Scientist: The target is an archaeal PIN domain-containing protein, and the binder is an 80-residue minibinder.

Target: MIVIDASSIAKYILREENWEKVRKYLLDKPYSLTLALAEVSNAIWKHYVLYKAISIEEAKLMYEALKRLEEDVITFEPLENYLWDAMNIAISWGIPIYDALYLAQAKKYGKLLTSDKEQWKIAKKLGIKVEYVE

Starting binder: RTKAELKQLLFELEVAAHRERPPSRQEMRKEKRVELRAQGKSEAEVEAILDEIYPKKSDAEIDAAVEAKKAKIQRELAAL

Folding the sequences together gives this model.
């Protein structure tokens, strides 16, 4: 079983480079955290408000796609379920709690999918099985 | 849900993202035009730069691109 973090969800939603490579992981019904819903929503917001790279209509479609992934494709678990384990990881390895939450979930499910190069390096360093979509 | 149902869901999501006519490109052109005019560029220079960065497409070209994308998406999902 596999955990997908916000970076790979956002890659798919925003059609970032290599977004098509995320499809096969979505077909296996990955796990993620409720934190990722906020993170991906913020990425959509940045692309409309800050970067001005998408229209409001595109932003609405992307948000609707995220909600459909939540309903039918990805199992989002409450981040609180992993907070104790994540805090131990974060303190022991000197990494941000936001990264450690996905690592804690990935320890339970066996593997992480990420599109964040630093998260990939951290997962490898900690001996957590990880796949990377650049 | 079955794998086939998930493929259909992904198809629907991906088609919706490509169904949109590029009104966002027209908005980006409008905003960039204001910026380029503020830089003192001539109207000919402005239009040339916009056509390079944000090329206009006819309705027929947009529709053809949408149908080509739908076909491509369908093939790629079927292969999974």
């Amino acid at each position: 079983m596999i955990v997908i973090d916000a970076s790979s969800i956002a890659k798919y939603i925003l059609r970032e480079e290599n977004w098509e490579k995320v499809r096969k992981y979505l077909l296996d019904k990955p796990y993620s955290l409720t934190l990722a819903l906020a993170e991906v929503s913020n990425a959509i917001w940045k692309h409309y408000v800050l970067y001005k790279a998408i229209s409001i209509e595109e932003a609405k479609l992307m948000y609707e796609a995220l909600k459909r992934l939540e309903e039918d494709v990805i199992t989002f678990e409450p981040l609180e379920n992993y907070l104790w384990d994540a805090m131990n990881i974060a303190i022991s390895w000197g990494i941000p709690i936001y990264d450690a939450l996905y690592l804690a979930q990935a320890k339970k499910y066996g593997k992480l999918l990420t599109s964040d190069k630093e998260q990939w390096k951290i997962a490898k360093k900690l001996g957590i099985k990880v796949e990377y979509v650049e | 849900r079955t794998k086939a149902e998930l493929k259909q869901l992904l198809f629907e999501l991906e088609v919706a993202a490509h169904r949109e006519r590029p009104p966002s490109r027209q908005e980006m052109r409008k905003e960039k035009r204001v910026e380029l005019r503020a830089q003192g560029k001539s109207e000919a220079e402005v239009e040339a730069i916009l056509d390079e960065i944000y090329p206009k497409k006819s309705d027929a070209e947009i529709d053809a691109a949408v149908e080509a994308k739908k076909a491509k998406i369908q093939r790629e999902l079927a292969a999974l």

Where do they meet?

Colleague: On a mostly helical surface. Binder L6, L10 and L13 lie along a hydrophobic patch that includes target L26, L27, A65, L69 and V73. Binder E14 hydrogen-bonds to target Y12, rests against target W19 and forms a salt bridge with target R23. Every structure and binding effect here is a computational prediction, not a measurement.

Scientist: Does R19M+E20G+I73L+E76D reduce binding?

Colleague: Yes, predicted binding falls. Of these positions, only 76 starts with a firm contact, a salt bridge to target R23. The variant has no reliable pose, so the cause is unclear.

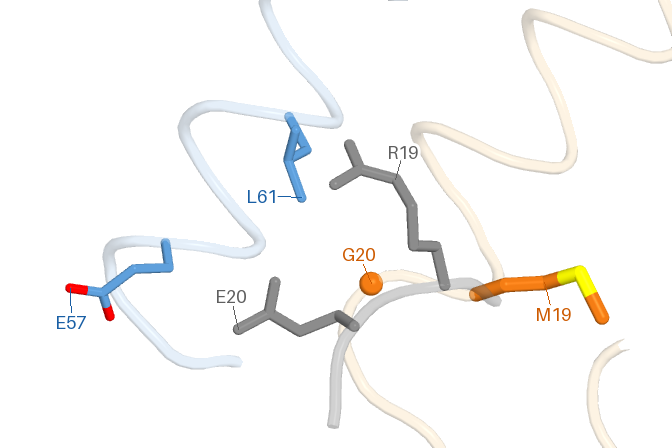
R19M and E20G near target E57 and L61, with old side chains gray, new ones orange and target residues blue. In every panel, a dashed line is a polar contact in that particular model; the description keeps to bonds found in a majority of the models.

Scientist: Can you tell me whether L9I+L13I+H18F+L77F improves affinity?

Colleague: Yes, predicted affinity improves, making this the best design so far. The swapped residues keep their partners, while binder L10 gains target Y12 and binder E20 gains target L61. The helix may sit better, but no single swap can take credit.

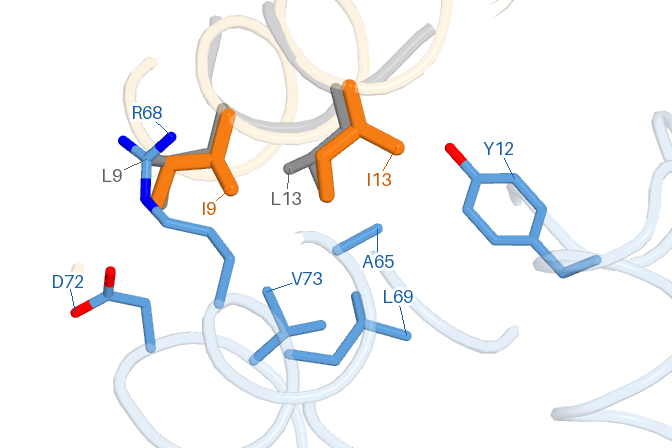
L13I and L9I near target A65, R68, L69 and D72.

Scientist: On that design, is I9L+E12L+A17K expected to increase affinity?

Colleague: No, a large decrease is expected. Binder position 12 loses its salt bridge to target R68, position 9 slips off that arginine, and the new lysine approaches target R15. Lost attraction and added repulsion probably both hurt.

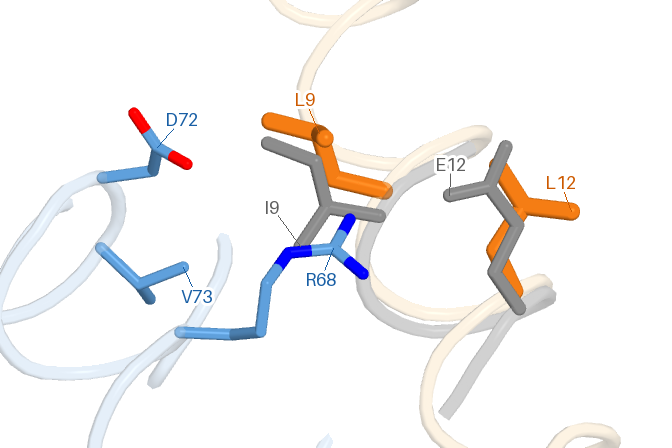
I9L and E12L near target R68, D72 and V73.

Scientist: Does K3I+L10A reduce binding?

Colleague: Yes, modelled binding weakens. Binder L10 reaches target Y12, L26 and L27, whereas alanine only grazes the tyrosine. Binder K3's salt bridge to target D28 also goes, so either loss could matter.

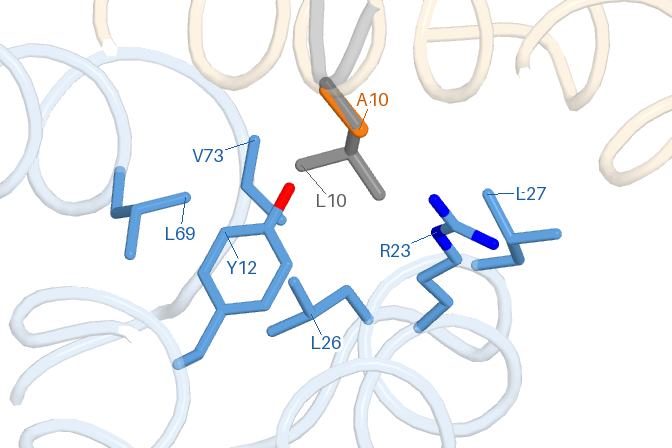
L10A near target Y12, L26 and L27.

Scientist: Does K7I+E14Y+E20S+E27V improve affinity?

Colleague: No, predicted affinity drops sharply, and the binder cannot be placed with confidence. Tyrosine lacks the charge that pairs binder E14 with target R23, one plausible cause among four swaps.

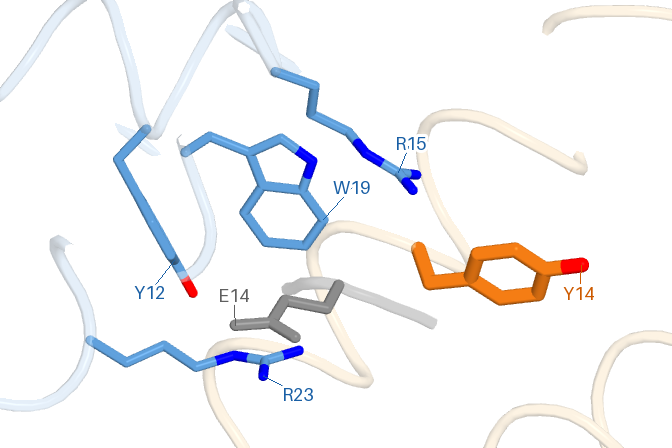
E14Y, overlaid on the earlier pose, near target Y12, W19 and R23.

Scientist: Is I13L+P22Y+E76D expected to increase affinity?

Colleague: Yes, a large increase is expected, and this becomes the best design so far. Binder L13 and D76 keep their predecessors' contacts, and Y22 has no lasting one. However, binder S24 now hydrogen-bonds to target S55 and meets target E58. Removing proline may let that stretch of helix settle against the target.

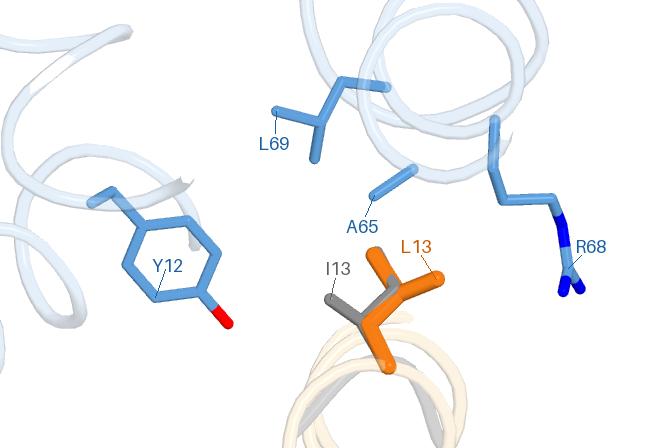
I13L near target A65, R68 and L69.

Scientist: From there, does K7E+E14Y+L80E reduce binding?

Colleague: Yes, predicted binding falls greatly, with no dependable pose. Binder E14's charge is gone again, and positions 7 and 80, which both lean on target L27, become acids that probably suit that leucine poorly.

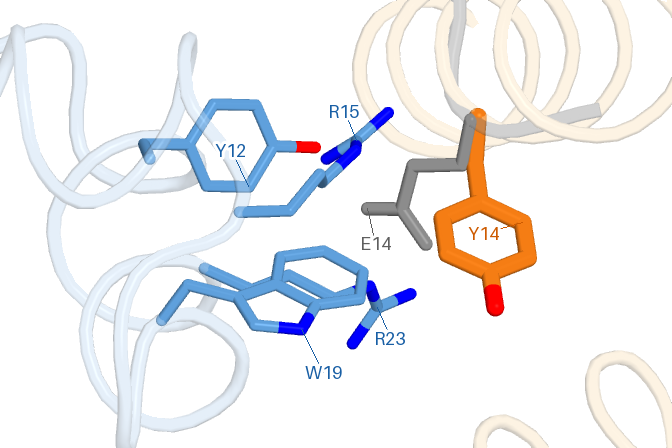
E14Y near target Y12, R15, W19 and R23.

Scientist: Can you say whether L13W+E14Y+S24T+I73Q improves affinity?

Colleague: No, computed affinity drops steeply, and the pose is uncertain. Besides the loss of binder E14, tryptophan may be too bulky where binder L13 fits against target A65, R68 and L69.

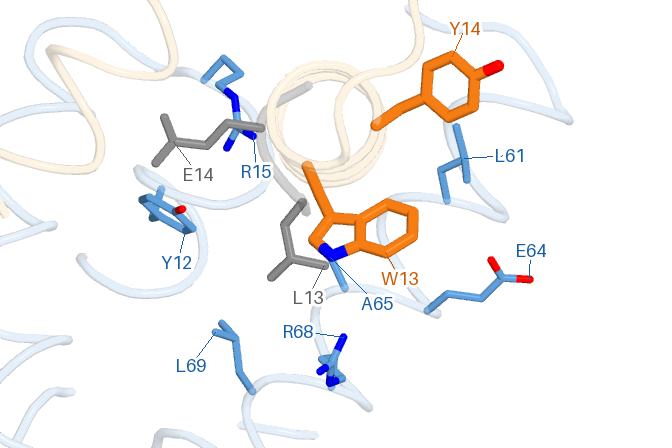
L13W and E14Y, overlaid on the earlier pose, near target Y12, A65, R68 and L69.

Scientist: Is E14K+E20S expected to increase affinity?

Colleague: No, a large decrease is expected, and no clear pose emerges. Lysine would put a positive charge beside target R23, likely turning attraction into repulsion. Serine also shortens a side chain that lies against target E57, E58 and L61.

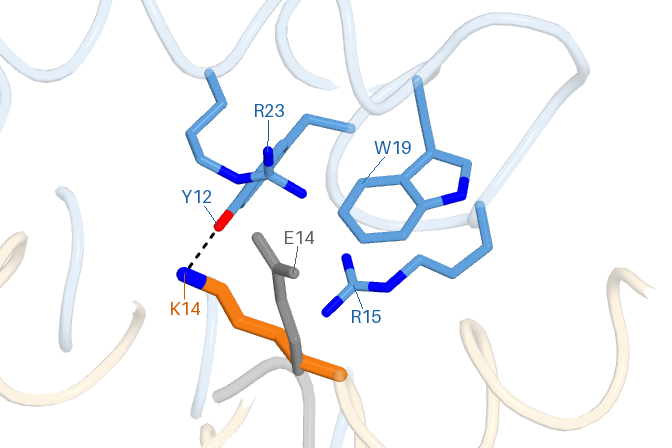
E14K near target Y12, W19 and R23.

Scientist: Does L13I+D76E reduce binding?

Colleague: No, predicted binding holds, and the swaps are not kept. Isoleucine retains target A65 and L69 while losing target R68, and either acid pairs with target R23. This undoes two of the three swaps last adopted, which points to the remaining one, P22Y, as the source of that gain.

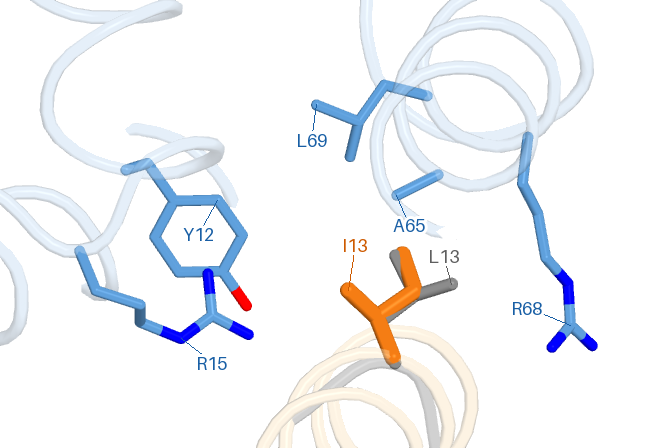
L13I near target A65, R68 and L69.

Scientist: Does K3I+E14S+A17R improve affinity?

Colleague: No, predicted affinity drops a long way, leaving no trustworthy pose. Serine is uncharged and probably too short to replace binder E14 against target Y12, W19 and R23. The new arginine may also repel target R15.

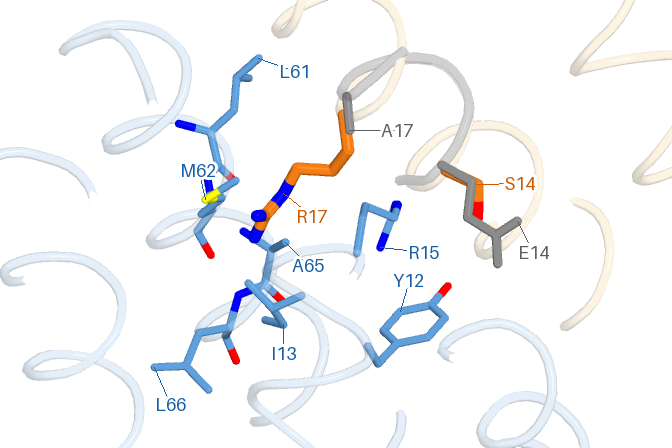
A17R and E14S, overlaid on the earlier pose, near target Y12, R15 and M62.

Scientist: Is K7R+L10V expected to increase affinity?

Colleague: No, a decrease is expected. Arginine keeps the lysine's contact with target L27, but valine loses target Y12 and L26. As with alanine, a smaller side chain seems to underfill this patch.

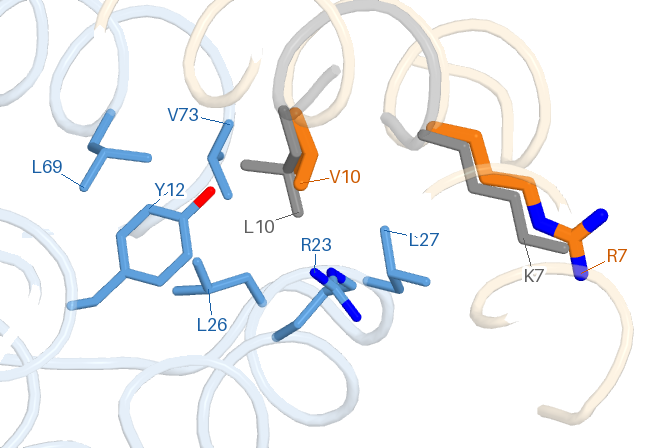
L10V and K7R near target Y12, L26 and L27.

Scientist: Does L10Y+A16L reduce binding?

Colleague: Yes, modelled binding declines. Binder position 16 still only brushes target L61. Tyrosine hydrogen-bonds to the backbone of target L26 and reaches target V73, but gives up target Y12, while binder L6 loses target V73. The ring may disturb its neighbour's fit.

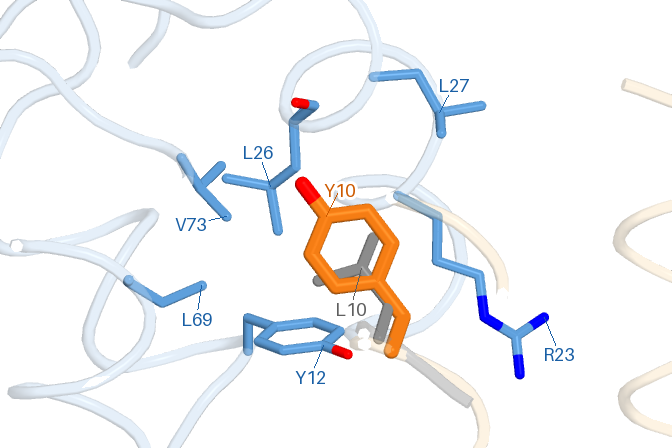
L10Y near target Y12, L26, L27 and V73.

Scientist: Can you tell me whether L6Y+L10H improves affinity?

Colleague: No, predicted affinity drops heavily, with no convincing pose. Between them, the leucines cover target Y12, L26, L27, K29 and V73. More polar, rigid rings probably fit this largely greasy surface badly.

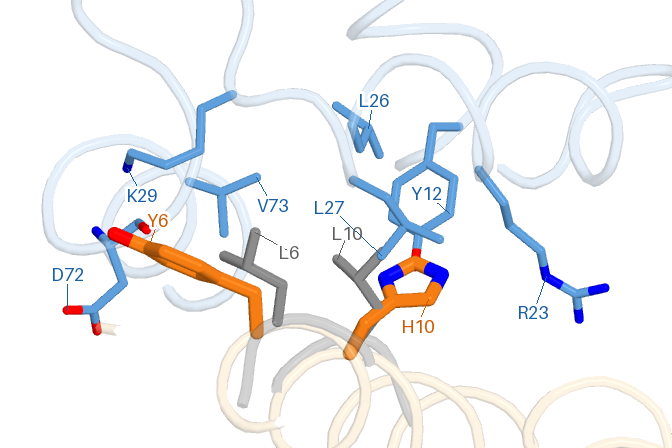
L10H and L6Y, overlaid on the earlier pose, near target L26, L27, K29 and V73.

Scientist: Is E20M+K32L+D63A expected to increase affinity?

Colleague: No, essentially no change is expected, so the best design so far stands. Methionine meets target E57, E58 and L61 as glutamate does, suggesting that reach matters more than negative charge here. The other two positions make no lasting contact.

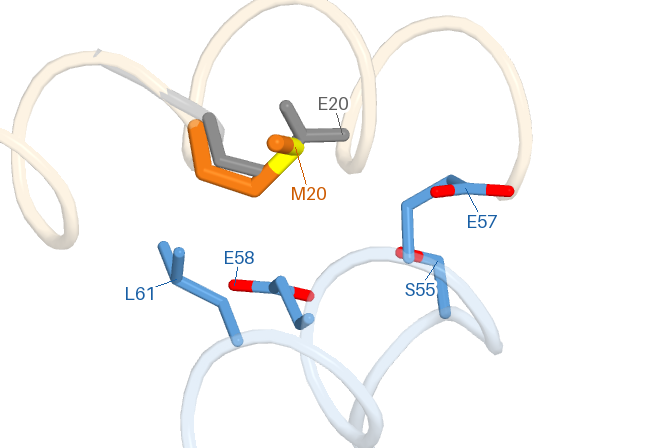
E20M near target E57, E58 and L61.

Scientist: Does R1K+A17I+E20Q+D76E reduce binding?

Colleague: No, predicted binding holds. The salt bridges to target D72 and R23 survive, and glutamine keeps binder E20's partners. Isoleucine adds contact with target R15 and M62, but the set brings no net gain and is not carried forward.

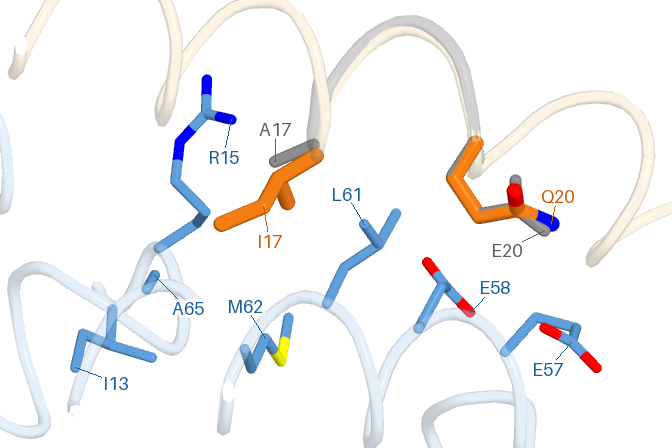
E20Q and A17I near target R15, E58, L61 and M62.

Scientist: Does L10Q+E20R+I73W improve affinity?

Colleague: No, computed affinity drops sharply, and the pose is unresolved. Glutamine would bring a polar amide against target L26 and L27, a likely penalty, though the other swaps may contribute.

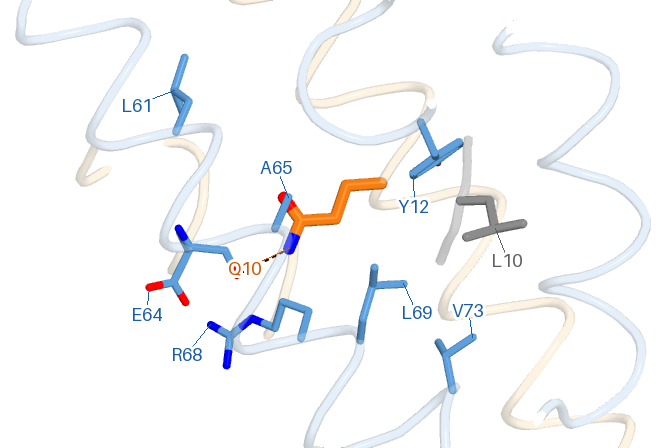
L10Q near target Y12, L69 and V73.

Scientist: Is R21W+E52I expected to increase affinity?

Colleague: Yes, an increase is expected, and both swaps are kept. Like the arginine, tryptophan only skims target E58, now along with target R15, while binder position 52 has no steady contact. Binder R25 gains a hydrogen bond to the backbone of target A53, but the swapped residues' own contacts do not explain the gain.

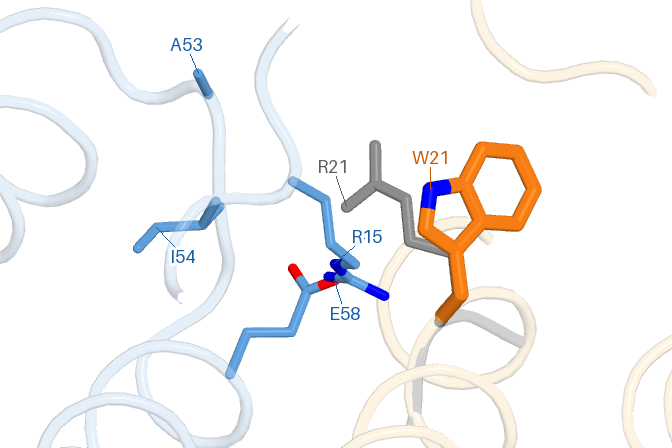
R21W near target R15, A53, I54 and E58.

Scientist: Which design is best overall?

Colleague: That one, with predicted binding far better than the start. It carries L9I+H18F+R21W+P22Y+E52I+E76D+L77F.

Final binder: RTKAELKQILFELEVAAFREWYPSRQEMRKEKRVELRAQGKSEAEVEAILDIIYPKKSDAEIDAAVEAKKAKIQRDFAAL

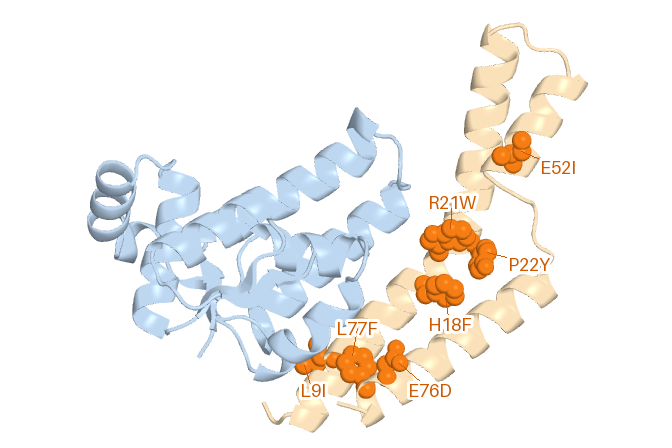
The final complex, with the target pale blue, the binder pale orange and side chains that differ from the start as orange spheres.

Scientist: What does this target want from a binder?

Colleague: The predictions favor a helix with an aliphatic face: leucine at binder positions 6 and 10, and leucine or isoleucine at 13. They favor glutamate at 14 for target Y12, W19 and R23. Every variant replacing binder L10 or E14 fares worse, although always alongside other swaps.

Around that core, the favored designs pair binder E12 with target R68, either acid at 76 with target R23, and arginine or lysine at 1 with target D72. Binder position 20 accepts glutamate, glutamine or methionine, and tyrosine appears preferable to proline at 22, perhaps by helping binder S24 reach the target.

The predictions argue against smaller, polar or aromatic replacements at 10, losing the acid at 14, and positive charge at 17 beside target R15.